Target, the DUF2750 domain-containing protein from Paenibacillaceae: MNKKEFEAVIKLPANVRYEYFIKKVADYEEVWGLYDNGWAVTSDPNGDLLLPFWPKKEFAEACAIEEWKNYNAESIDLSGFIEEFLPQLKKDGIKPSIFFNNDDSAVLEVNTLIEDIETEFEKY

Starting antibody Fv (heavy chain H:, light chain L:, each numbered sequentially; target residues take no prefix): VH: EVQLVQSGAEVKKPGASVKVSCKASGYISDADVFHWVRQAPGQGLEWIGGIVALLDLEIYRRKFQGRVTMTADTSTSTVYMELSSLRSEDTAVYYCARAENNALRYWGQGTLVTVSS VL: DVQVTQSPSSLSASVGDRVTITCRSSQSVDPESGLNFLSWYLHKPGKAPQLLIYEISNRASGVPDRFSGSGSGTDFTLTISSLQPEDFATYYCMQTRGLRLTFGQGTKVEIK

The two are predicted to dock like this:
């Protein structure tokens, strides 16, 4: 991914970065997280647990700073993400945090995220 | 202050295409989000689609998918909407709008497109 | 798909009246989600729509303080505390979900 595209995408509002995520994940059929003997997890101001996901390796790596500086970007195939990973997050009461950019992210319910990815996948 | 100035009214026959332009008073950055909204006679506002300028990121309302294309040209600070295979029900005033704070903050003056045989 | 329904479809009022318009969405709006947002617009014939309220309750620049927005979840309200002659117009709520926008059907406010 060229540097100009990277810099433009990270400046987008969270809701727009969410749409970028949906398109790229459906296209590339993989999702990225940060891993160091367990997936990176954070909390919102209310104490609710969030697990961040990114559409590409470079975006996840740009967030491997501070408390996550020793984490590595790791991929999850799309079918495993939808069929196993996200259902387990729902059971654990953890919400997906889509495309954190060191400022904000889109946070939503597991079932809504699955529906959006499946709807976009129908276009291919 | 941002101003959006649209191209003039168009009269088209069914089956034709129309391309409406929307020029911004300032420059358009790669992160700027523009939308197109229309209002047919006696109807409410209807969203057509949106783009992020100069990124390959556009979303169209499903009913327009395959008939609409939105593009941007930062060198002229202009966004475009092209609607093909026009029908009489496409007669409407077409607005461009620029998003800010997750709402449509800036609006063009509107472009009347009339489709009649 | 998101569905947005306004109530009433039209109303008649006099200058000085308090006017309340409601908006109901098929999907919840949580402003902390980063994904879903709700805004209100004013539209007069022959003019472009005008943003009144963004993110449920914030007045846009230049909008008089007689306009206020409130609500949470799926139910939202636009209030005009004292109707003025320039306020006779059609009002729309709109939900943003990602890049996708959904307008309510509109509420026409007419002079009594």
């Amino acid at each position: 991914m060229n540097k100009k595209e990277f810099e433009a995408v990270i400046k987008l509002p969270a809701n727009v970065r969410y749409e970028y995520f949906i398109k790229k994940v459906a296209d590339y059929e993989e999702v990225w997280g940060l891993y160091d003997n367990g997936w990176a997890v954070t909390s919102d101001p209310n104490g609710d647990l969030l697990l961040p996901f990114w559409p590409k390796k470079e975006f996840a790596e740009a967030c491997a700073i501070e408390e996550w500086k020793n984490y590595n970007a790791e991929s999850i195939d799309l079918s495993g993400f939808i069929e196993e990973f996200l259902p387990q997050l729902k059971k654990d009461g953890i919400k997906p945090s889509i495309f954190f950019n060191n400022d904000d992210s889109a946070v939503l319910e597991v079932n809504t995220l699955i529906e959006d990815i499946e709807t976009e996948f129908e276009k291919y | 202050e941002v101003q959006l100035v649209q191209s003039g009214a168009e009269v088209k026959k069914p089956g034709a295409s129309v391309k409406v332009s929307c020029k911004a008073s300032g420059y358009i950055s790669d992160a700027d989000v523009f939308h197109w909204v229309r209002q047919a006679p006696g109807q409410g506002l209807e969203w057509i689609g949106g783009i992020v300028a100069l990124l390959d990121l556009e979303i169209y309302r499903r009913k327009f998918q395959g008939r609409v294309t939105m593009t941007a040209d930062t060198s002229t600070s202009t966004v475009y909407m092209e609607l093909s295979s026009l029908r009489s029900e496409d007669t409407a005033v077409y607005y461009c709008a620029r998003a800010e704070n997750n709402a449509l903050r800036y609006w063009g003056q509107g472009t009347l497109v009339t489709v009649s045989s | 798909d998101v569905q947005v329904t306004q109530s009433p479809s039209s109303l008649s009022a006099s200058v000085g009246d308090r006017v309340t318009i409601t908006c109901r969405s098929s999907q919840s709006v949580d402003p902390e989600s980063g994904l879903n947002f709700l805004s209100w617009y004013l539209h007069k014939p022959g003019k472009a729509p005008q943003l009144l309220i963004y993110e449920i309750s914030n007045r846009a620049s230049g909008v008089p303080d007689r306009f206020s927005g409130s609500g949470s979840g799926t139910d939202f309200t636009l209030t005009i505390s004292s109707l003025q002659p320039e306020d006779f117009a059609t009002y729309y709520c709109m939900q943003t979900r990602g890049l996708r926008l959904t307008f309510g059907q509109g509420t026409k406010v007419e002079i009594k």

Nothing was measured, and all structures and outcomes were computed predictions.

The first step combined H:L55V and L:R100P. H:L55 lay against A8, V9 and L12, while L:R100 sat near the similarly charged K123. The variant's predicted binding was judged worse than that of its parent, the starting design, which was retained. H:V55 touched V9 and Y20, and L:P100 made no lasting contact. The pose shifted, forming some new contacts but breaking the backbone hydrogen bonds from L:S33 to V107 and L:G34 to N15. Proline may have reshaped CDR-L3, though neither change was isolated.

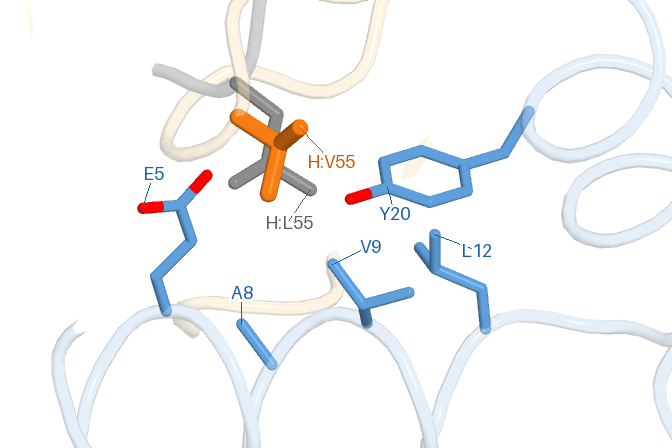
H:L55V near E5, A8, V9, L12 and Y20, with the old side chain gray, the new one orange and target residues blue. The close-ups each come from a single predicted structure, whose polar contacts are dashed; a bond that most other predictions lack is treated as absent in the text.

Next came H:I59E and L:G34W. H:I59 grazed E19 and K23, and L:G34 shared a backbone hydrogen bond with N15. With both in place, predicted binding fell sharply, and they were dropped. H:E59 put negative charge beside E19, while L:W34 lost the N15 bond and only skimmed the surface. L:L35 left L108, and L:L99 lost its hydrogen bond to E19. Repulsion and bulk may both have contributed.

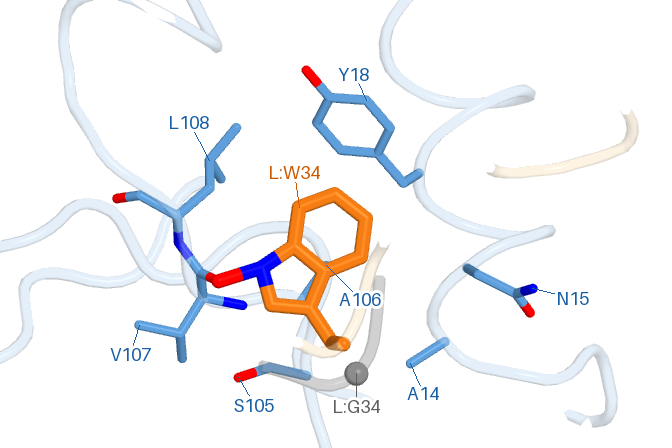
L:G34W beside N15, S105, A106 and V107.

L:L99M changed a CDR-L3 leucine that rested on V16 and E19 and made a backbone hydrogen bond to E19. It was predicted to benefit binding, and the variant became the parent. Methionine kept the same contacts, so these did not explain the gain; its flexible, unbranched side chain may have fitted the helix better.

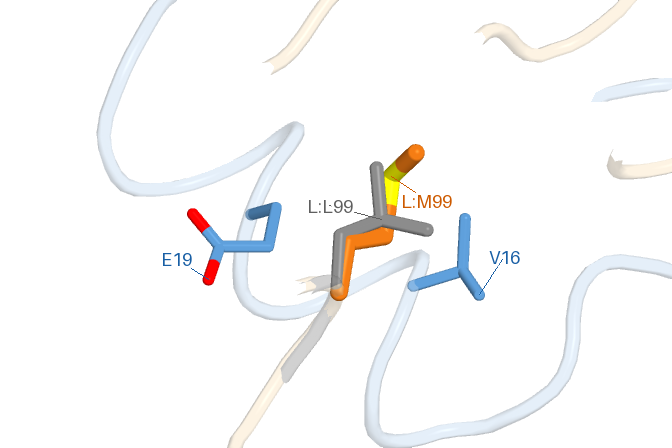
L:L99M with V16 and E19.

H:V33I enlarged a CDR-H1 residue that touched V16. The computed call on binding was flat, so the parent stayed. Isoleucine also reached P13, but H:L55 lost contact with L12, perhaps cancelling any benefit.

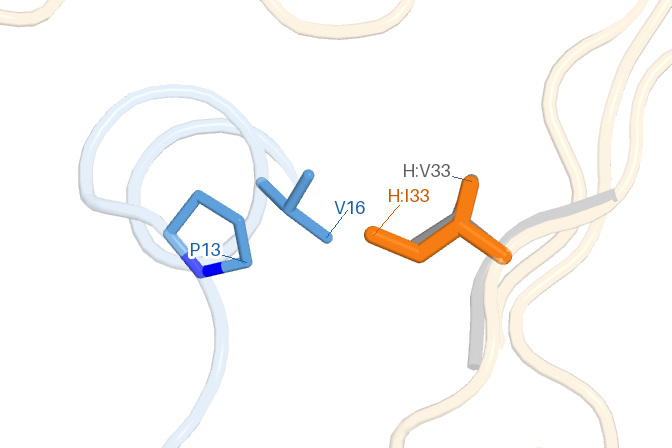
H:V33I next to P13 and V16.

H:V33M was paired with H:E58D. H:V33 touched V16, and H:E58 made a backbone hydrogen bond to K23. Relative to the parent, the pair weakened the modelled association and was discarded. H:M33 still met V16, H:D58 formed a salt bridge with K23, and H:N102 gained a hydrogen bond to N15. However, H:L57 came away from K23, and the new polar contacts may not have repaid that lost packing.

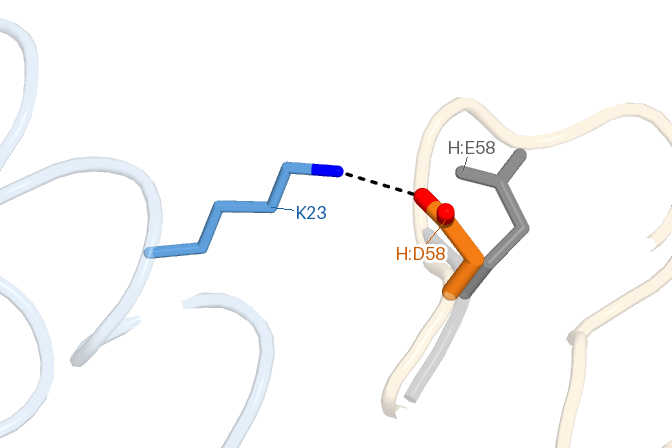
H:E58D beside K23.

H:L57Y replaced a CDR-H2 leucine nestled against Y20 and K23. Benchmarked against the parent, the variant ranked lower for predicted binding and was set aside. Tyrosine kept both contacts and added a hydrogen bond to the E19 backbone, leaving the loss unexplained by contacts. The larger, more polar ring may have fitted less comfortably.

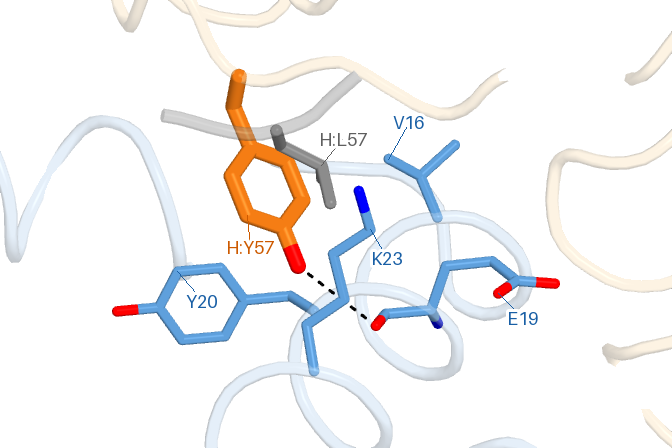
H:L57Y among V16, E19, Y20 and K23.

H:V33I and H:L55V were then tried together. In the parent, H:V33 touched V16, and H:L55 touched V9 and L12. The variant's predicted binding was judged better, and both changes were carried forward. H:I33 covered P13 and V16, while H:V55 met A8, V9 and Y20. Since H:V33I alone had been neutral on this parent, the shorter valine appeared to help, at least alongside isoleucine, perhaps by settling closer to Y20. That also cast suspicion on L:R100P in the first step, although the background differed.

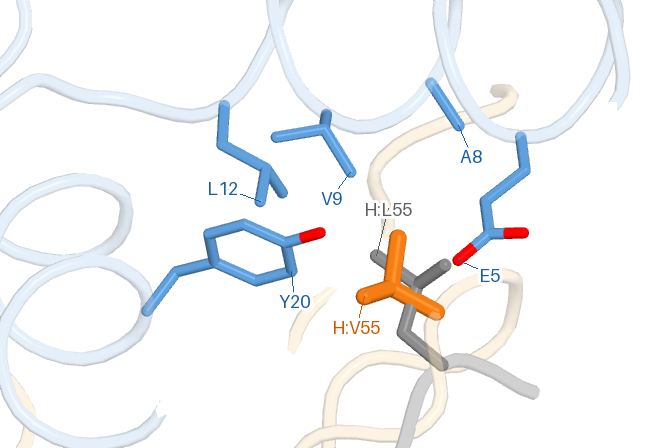
H:L55V with A8, V9, L12 and Y20.

L:R97K altered the CDR-L3 arginine that formed a salt bridge with D116. With lysine in place, predicted binding fell, so arginine stayed. The salt bridge survived, suggesting that charge alone was insufficient and that arginine's broad, flat end suited the site better.

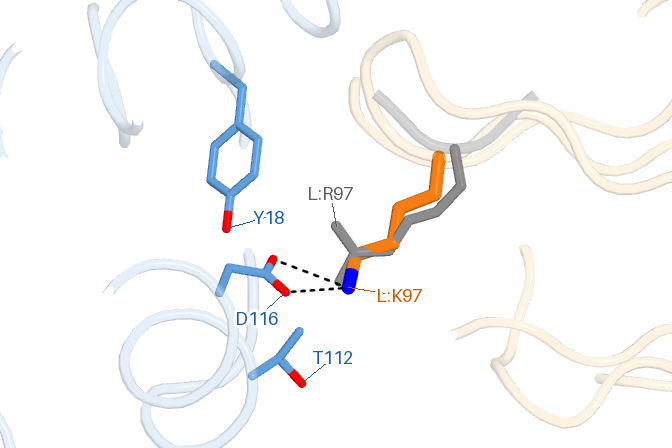
L:R97K near Y18, T112 and D116.

The next step joined H:A31S with L:R97Y. H:A31 brushed A8, K11 and L12, and L:R97 paired with D116. The combination was expected to be beneficial for binding and became the parent. H:S31 remained peripheral, whereas L:Y97 lay against D116 and hydrogen-bonded to it, and L:L35 gained contact with A106. A flat hydrogen-bond donor replacing the salt bridge seemed the likelier cause, but the serine's share was not separated.

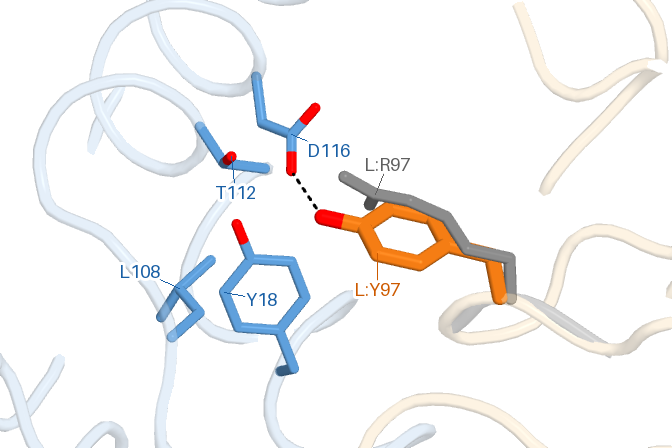
L:R97Y with Y18, L108, T112 and D116.

H:I33F put an aromatic ring where isoleucine spanned P13 and V16. The call was that predicted binding went down, and the parent was kept. Phenylalanine held only V16, while H:V55 lost Y20 and H:L57 lost E19. The ring was probably too bulky to let neighbouring CDR-H2 sit closely.

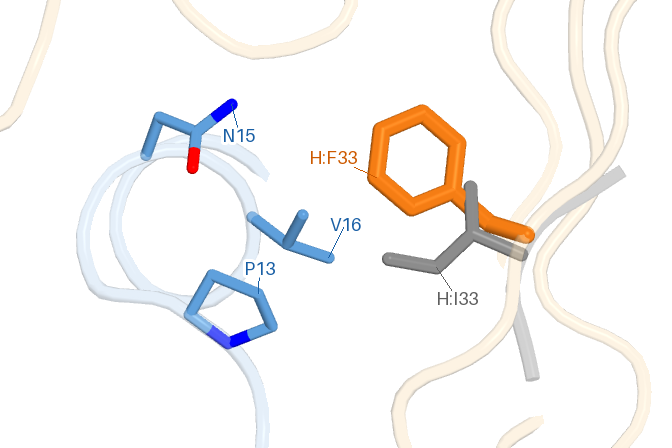
H:I33F beside P13, N15 and V16.

H:L57K came with L:R100Q. H:L57 contacted E19, Y20 and K23, and L:R100 remained near K123. The pair greatly weakened the modelled association relative to the parent and was dropped. H:K57 retained only E19, and L:Q100 had no stable partner. H:E58 and H:I59 both lost K23, although H:L54 picked up A8. Lysine may have repelled K23 while removing useful hydrophobic surface, but glutamine could also have contributed.

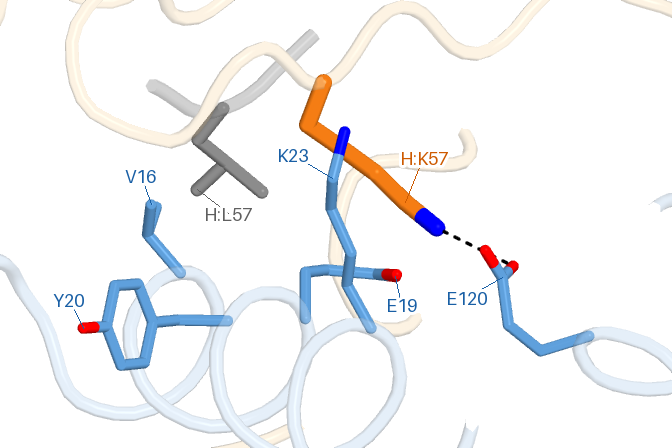
H:L57K among E19, Y20, K23 and E120.

H:S31N and H:D56N followed. H:S31 lightly touched A8, K11 and L12, and H:D56 had no consistent target contact. Set against the parent, the variant ranked about equally for predicted binding and was not adopted. H:N31 leaned on L12, and H:N56 stayed unengaged, suggesting that these peripheral positions tolerated modest polar changes.

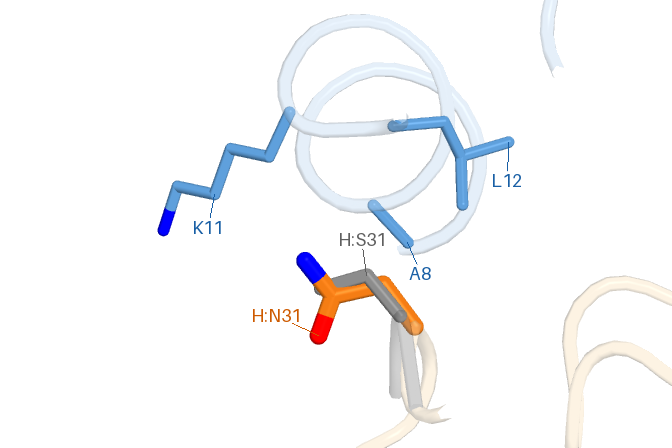
H:S31N near A8, K11 and L12.

H:S31T was combined with L:L35Q. H:S31 skirted A8, K11 and L12, while L:L35 in CDR-L1 sat against Y18, A106 and L108. Predicted binding was judged far worse, and the parent stood. H:T31 made firmer contact with K11 and L12. L:Q35 kept leucine's partners and added N15, but L:M99 lost V16. Placing a polar amide in a hydrophobic patch was a plausible cost, though it was not tested alone.

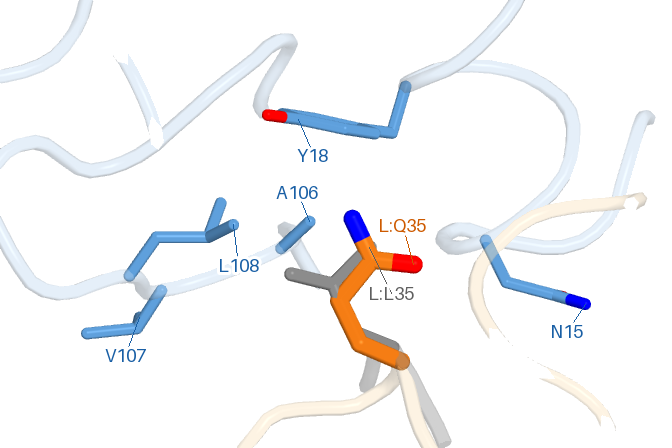
L:L35Q with N15, Y18, A106 and L108.

L:Y97L and L:R100G changed the tyrosine bonded to D116 and the arginine near K123. With these in place, predicted binding fell steeply, and neither was kept. L:L97 lost D116 and merely grazed E19, L:G100 made no lasting contact, and H:S31 settled against A8. Leucine's side chain could not donate a hydrogen bond, and glycine may also have loosened the loop.

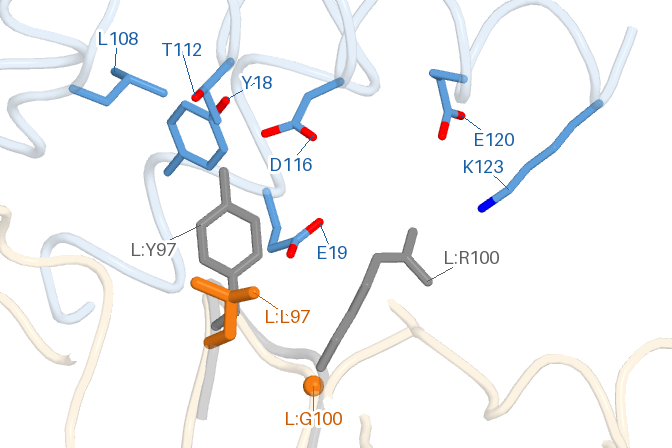
L:Y97L and L:R100G with E19, D116 and K123.

The best design overall carried H:A31S, H:V33I, H:L55V, L:R97Y and L:L99M, and was predicted to bind far better than the start: VH: EVQLVQSGAEVKKPGASVKVSCKASGYISDSDIFHWVRQAPGQGLEWIGGIVALVDLEIYRRKFQGRVTMTADTSTSTVYMELSSLRSEDTAVYYCARAENNALRYWGQGTLVTVSS VL: DVQVTQSPSSLSASVGDRVTITCRSSQSVDPESGLNFLSWYLHKPGKAPQLLIYEISNRASGVPDRFSGSGSGTDFTLTISSLQPEDFATYYCMQTYGMRLTFGQGTKVEIK

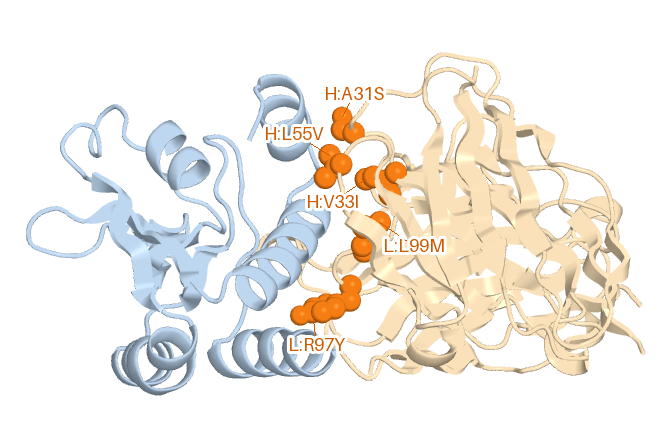
The final complex, with the target pale blue, the binder pale orange and side chains differing from the start as orange spheres.

For this target, the predictions favored moderately sized hydrophobic side chains: H:I33 on P13 and V16 together with H:V55 on A8, V9 and Y20; H:L57 and H:I59 along E19 and K23; L:M99 on V16 and E19; and L:L35 against Y18, A106 and L108. Facing D116, they favored a flat hydrogen-bond donor such as L:Y97, with no need for positive charge. The preferred pose also retained backbone hydrogen bonds from L:S33 to V107, L:G34 and L:G98 to N15, L:M99 to E19, and H:E58 to K23.

The predictions disfavored the aromatic rings tried at H:33 and H:57, and lysine at L:97. With less certainty, because these changes came in pairs, they argued against charge at H:57 or H:59, bulk at L:34, polarity at L:35 and leucine at L:97. They also favored leaving L:R100 alone despite its proximity to K123, since every variant replacing it fared worse, though always alongside another change.